Side-chain swaps in a minibinder against a Blautia wexlerae leucine-rich repeat protein

The starting design was an 84-residue minibinder that laid its first and third helices, along with parts of two strands, across the loops of a leucine-rich repeat domain-containing protein from Blautia wexlerae. All structures and binding effects described here were computed, and none was measured.

Target sequence: MCQIGKEAFSDCTTLSSIYIPQYISTISKGMLRNAHKLSETLFSNESRLLKIQADAFSECSALREISFPDSVQEIGNGSFYKCKNLSEVHFPENLKVISNQAFYSCGLTSLELPDSLEILDESAFFKCNNLITVTLPPNVRYIGKWVFHGCNRLQYLEIRHDPEYIGEWIINRAATIRCYKGSKADRYCQESGFKVEYL

Starting binder: MKKELKFKYDGNEIIYDIETKELKLSKPMSDLEIAIDIEDIVFELKDDGAEEVYKKAGIKVFTDEDIDEGVRELGEEKEREEKQ

The binder's first helix covered the target's W146, H149 and W169 and reached as far as R173, while the binder's strand residues F7 and I14 also leaned on W169. The third helix lay over a second aromatic patch, made of the target's Y81, Y104 and F126, with K82 and K127 nearby. Each step below tried one swap on the working design, meaning the best design up to that point.

The first step was E33K, and its predicted outcome was a loss of binding. In the first helix, E33 had formed a salt bridge with the target's K145 and rested against W146. The variant could not be placed reliably on the target, so its contacts were unknown. A lysine here would face another lysine, and exchanging attraction for repulsion was a plausible cause.

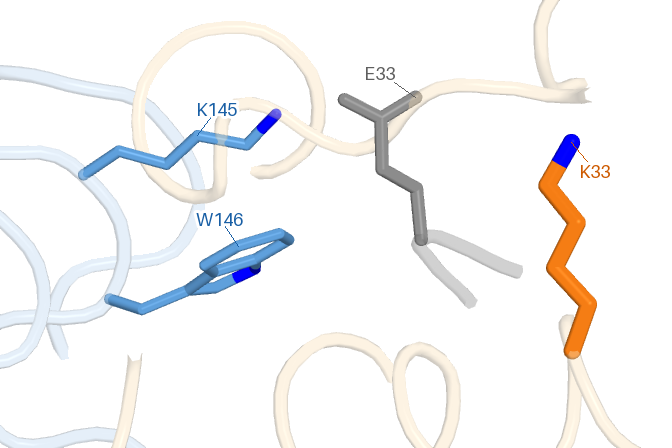
E33K laid onto the earlier pose, with the old side chain in gray, the new one in orange and the target's K145 and W146 in blue. Here and below, any dashes link polar atoms that lie close in one sampled model; the description keeps to bonds found in a majority of the models.

Were the binder to take on D68H, the models indicated, the result would be weaker binding. D68, in the third helix, had salt bridges to the target's K82 and K127, a hydrogen bond to Y104 and a backbone hydrogen bond to Y81. No dependable complex emerged with histidine, which is bulkier and mostly neutral and probably could not satisfy the lysines.

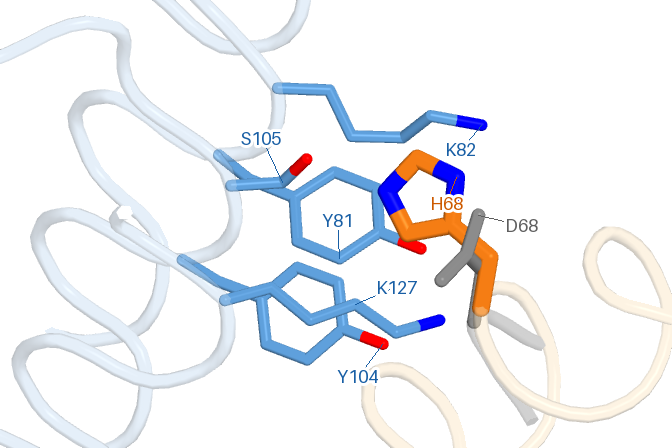
D68H laid onto the earlier pose, among the target's Y81, K82, Y104 and K127.

Bearing D68Q, the binder was predicted to hold the target less strongly. Its position on the target was again uncertain. Glutamine can still form hydrogen bonds, but it is longer than aspartate and uncharged, which suggested that polarity alone was not enough beside the target's K82 and K127. The starting sequence remained the working design.

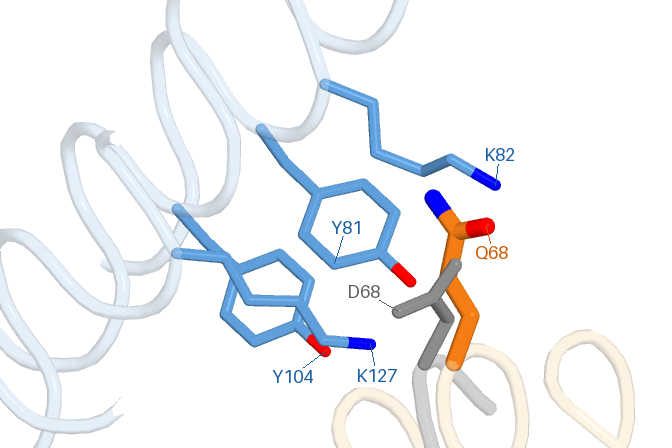
D68Q laid onto the earlier pose, with the target's Y81, K82, Y104 and K127.

Next came D40N, which raised predicted affinity. In the first helix, D40 had touched the target's H149, W169 and N172, with hydrogen bonds to W169 and the backbone of R173. Asparagine, similar in shape but neutral, stayed against H149 and W169 and kept only the bond to R173. Elsewhere, the binder's V71 gained contact with the target's F126, while the binder's I36 lost both its contact with F126 and its backbone hydrogen bond to H149. These mixed changes did not clearly explain the gain. D40N was carried into the working design.

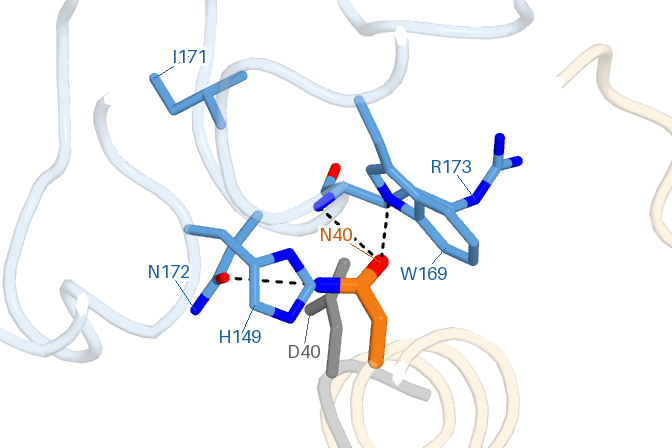
D40N beside the target's H149, W169, N172 and R173.

The computed outcome of D68I was a large loss of engagement with the target. The modelling gave no trustworthy arrangement of the two proteins. Isoleucine's branched hydrocarbon side chain could offer neither the salt bridges to the target's K82 and K127 nor the hydrogen bond to Y104, and that likely accounted for the drop.

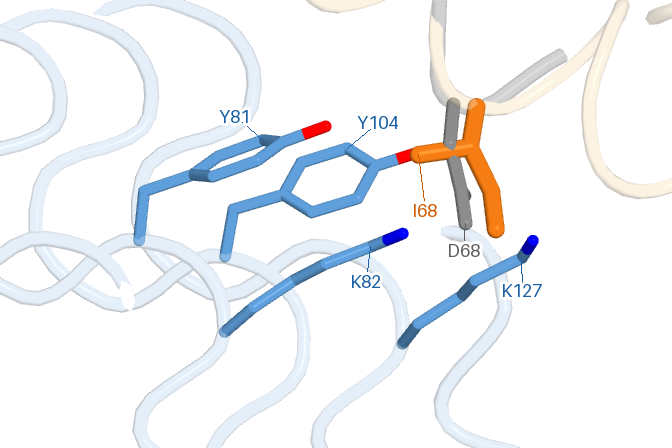
D68I laid onto the earlier pose, near the target's Y81, K82, Y104 and K127.

With E33M, the expected result was a large loss of binding. Methionine might in principle have lain against the target's W146 as the glutamate had, but it could not pair with K145, and the variant found no well-defined placement. Together with E33K, this suggested that an acid suited the position better than a positive or nonpolar chain.

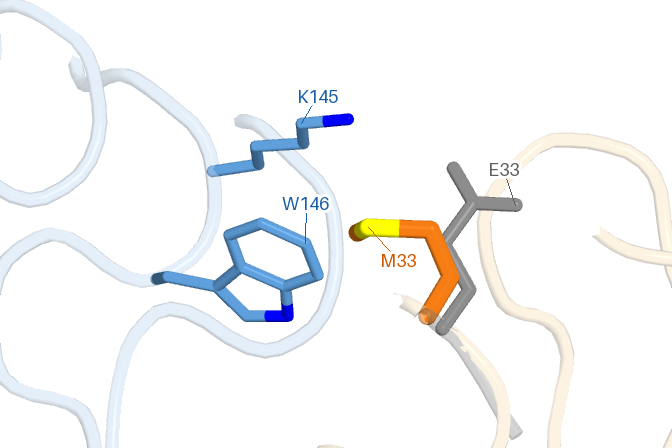
E33M laid onto the earlier pose, next to the target's K145 and W146.

Carrying E44R, the binder was modelled to bind far less strongly. In the working design, E44 of the first helix lay against the target's R173 and formed a salt bridge with it. The variant's pose was too uncertain to read, but setting one arginine opposite another would be expected to turn that attraction into repulsion.

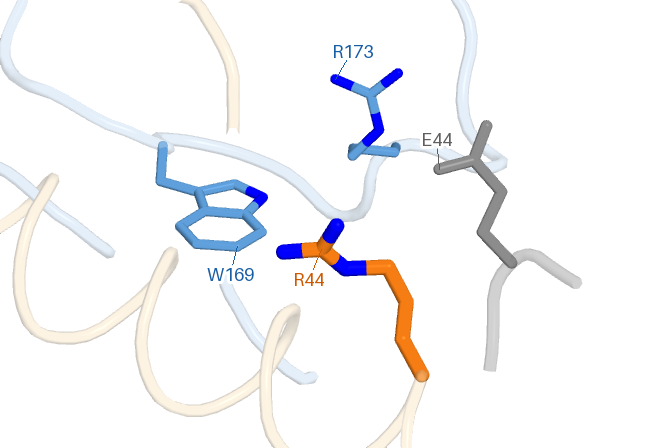
E44R laid onto the earlier pose, with the target's W169 and R173.

At the same position, E44V sharply lowered predicted affinity. This variant also lacked a reliable pose. Valine brings no positive charge, so repulsion alone could not explain both results at this site. What the two swaps shared was removal of the acid that paired with the target's R173, and valine's poor fit to helices may have added to the cost.

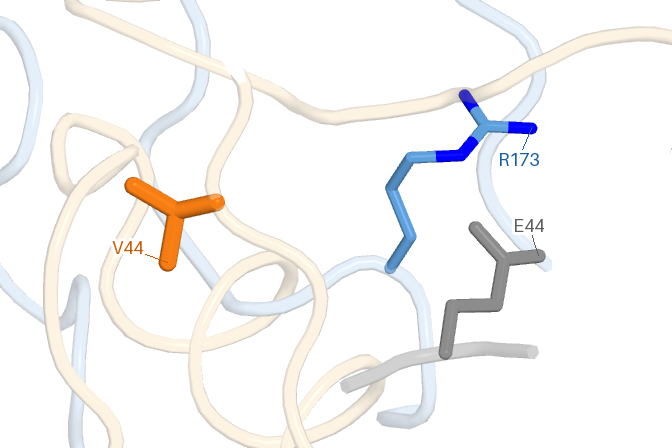
E44V laid onto the earlier pose, beside the target's R173.

For D37L, the predicted outcome was an improvement in binding. In the working design, D37 of the first helix rested on the target's W169 and no longer showed the hydrogen bond to W146 that it had made at the start. Leucine rested on W169 too, and a nonpolar side chain probably suited the indole ring better than an unpaired carboxylate, which is costly to shield from water. The binder's Y9 also reached W169, and its D10 met the target's E168 and made a backbone hydrogen bond there. The salt bridge from the binder's E33 to the target's K145 disappeared, so that pairing was apparently dispensable in this setting. The working design became D37L/D40N.

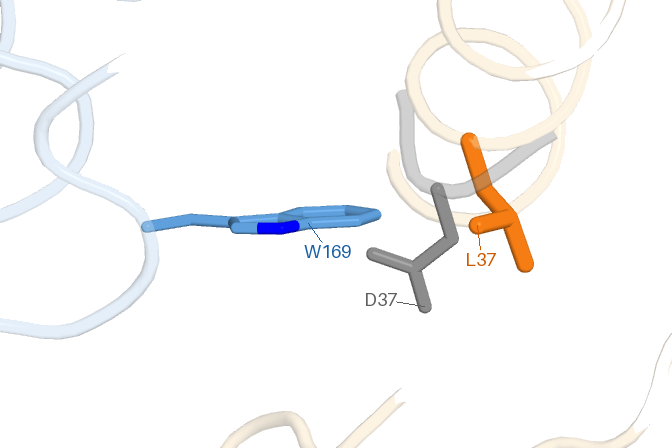
D37L against the target's W169.

Were this design to take on D68Y, the predicted result would be much weaker binding. Tyrosine lay against the target's G78, Y81, Q101 and Y104, with a hydrogen bond to D55 and a backbone hydrogen bond to Q101, but the aspartate's salt bridges to K82 and K127 were gone. The binder's D64 picked up K127, while its V71 lost a backbone hydrogen bond to Q101. The new contacts apparently did not make up for removing the acid from between the lysines.

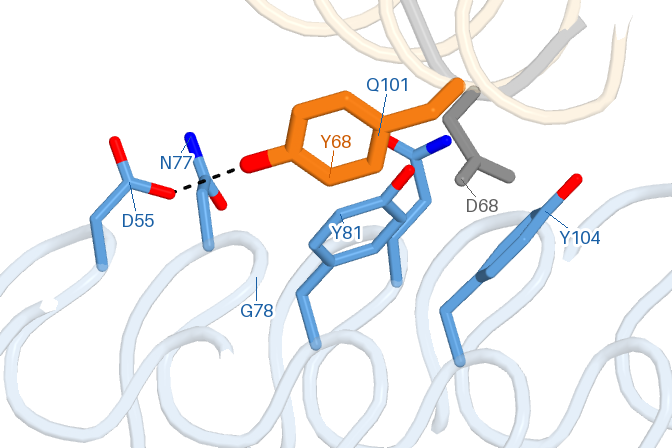
D68Y with the old binder laid onto the new pose, among the target's D55, G78, Y81, Q101 and Y104.

Bearing V71S, the binder was computed to hold the target much less strongly. V71, about one helical turn beyond the binder's D68, had nestled among the target's Q101, Y104 and F126, with a backbone hydrogen bond to Q101. The serine variant could not be positioned with any certainty. Its small polar side chain probably left the aromatic rings without the nonpolar cover that valine had supplied.

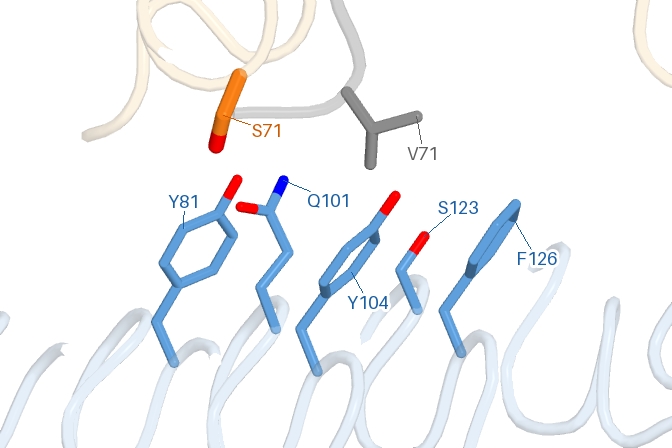
V71S laid onto the earlier pose, with the target's Y81, Q101, Y104 and F126.

The D68L swap greatly lowered modelled affinity. Leucine made contact with the target's Y104, S105, F126 and K127 and formed a backbone hydrogen bond to Y104. The binder's N40 also gained contact with the target's W169 and hydrogen bonds to H149 and the R173 backbone. Yet leucine, like every other replacement for D68, lacked the negative charge that had paired with K82 and K127, and this remained the simplest explanation for the whole series.

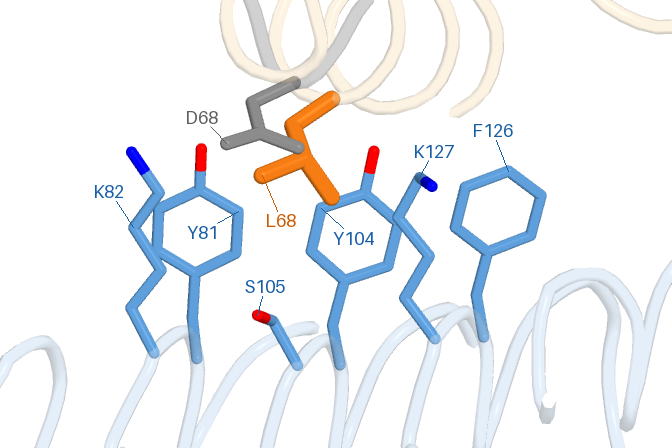
D68L among the target's K82, Y104, S105, F126 and K127.

E44R was then tried with L37 present, and the predicted outcome was a loss of binding. The glutamate's salt bridge to the target's R173 vanished, and the arginine found no lasting partner. Neighbouring contacts shifted: the binder's E39 gained a hydrogen bond to the target's H149, and its N40 traded a bond to N172 for bonds to R173 and the I171 backbone. The binder's F43 left the target's N152, and its D10 no longer lay against E168. The result again pointed to the value of an acid facing R173.

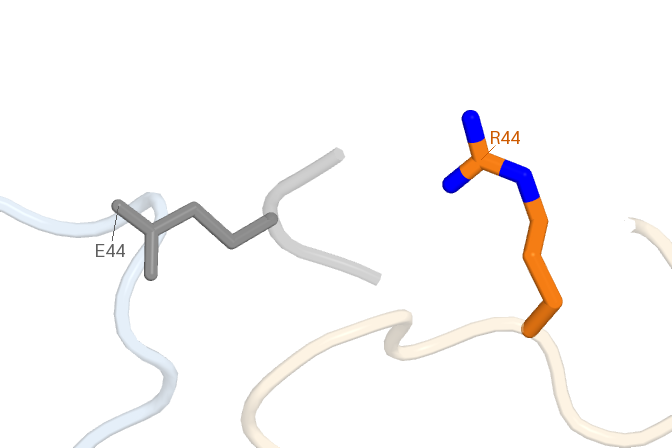
E44R with the old binder laid onto the new pose and no target residue near enough to be drawn.

With N40D, which restored the original residue, the computed result was a large improvement in binding. By this stage N40 touched the target's H149 and hydrogen-bonded to N172. Aspartate fitted against H149, W169, N172 and R173 and recovered the hydrogen bonds to W169 and the R173 backbone. The binder's Y9 also gained contact with the target's K145, and its F43 with A174. Asparagine had been favored while position 37 was aspartate, and aspartate was favored once it was leucine. One possible reading was that two acids a helical turn apart interfered with each other beside W169, whereas a single acid next to leucine could settle in. The swap was kept, leaving D37L as the working design's only change.

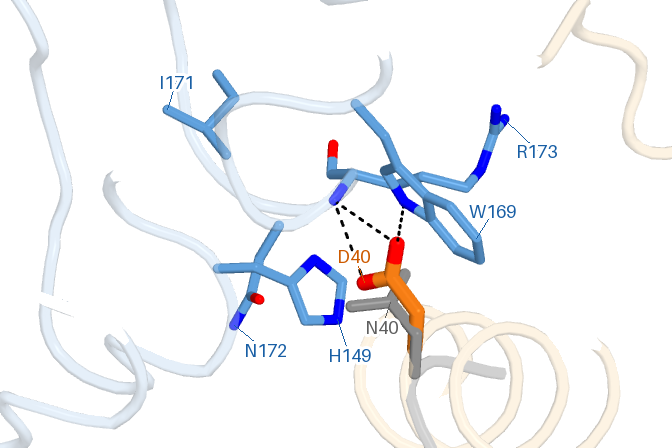
N40D beside the target's H149, W169, N172 and R173.

Carrying E77K, the binder was predicted to bind with about the same strength. Neither glutamate nor lysine at this third-helix position made a persistent contact with the target, which probably explained why reversing the charge mattered so little. A close approach of like charges between the binder's E82 and the target's D121 went away without evident benefit, and the swap was not kept.

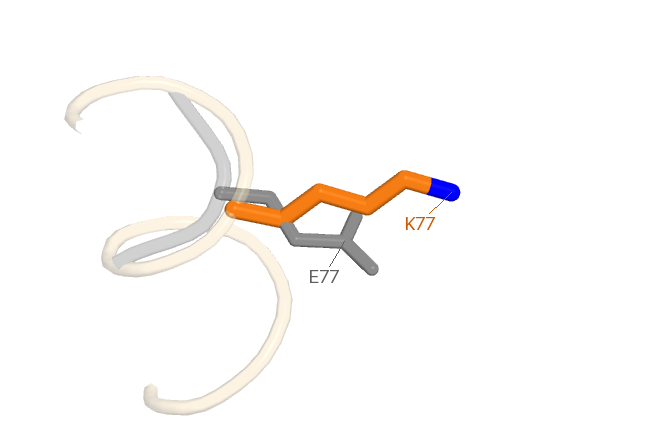
E77K, with no target residue near enough to be drawn.

The best design overall was the starting binder with D37L alone. Its interface was modelled with confidence, and its predicted binding was far better than that of the start.

Final binder: MKKELKFKYDGNEIIYDIETKELKLSKPMSDLEIAILIEDIVFELKDDGAEEVYKKAGIKVFTDEDIDEGVRELGEEKEREEKQ

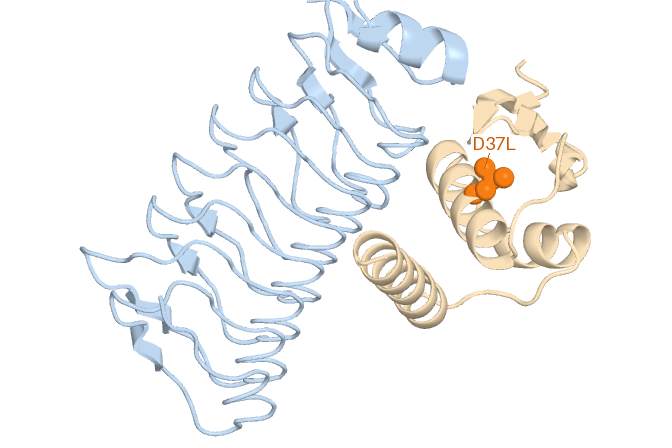
The whole final complex, with the target in pale blue, the binder in pale orange and the D37L side chain as orange spheres.

The predictions favored a binder that covered the target's aromatic patches with nonpolar side chains and met the neighbouring positive charges with acids. On the first helix, that meant leucine at 37 against the target's W169, aspartate at 40 hydrogen-bonding to W169 and the R173 backbone, and glutamate at 44 paired with R173. The preference at 40 depended on the residue at 37, so the two were best judged together. Glutamate at 33, beside the target's W146, was preferred to lysine or methionine, although its salt bridge did not persist.

On the third helix, the predictions favored aspartate at 68 between the target's K82 and K127, and a nonpolar side chain such as valine at 71 against Y104 and F126. The changes to avoid were removing the acid at 33, 44 or 68, even where the replacement made new contacts, and putting a small polar residue at 71.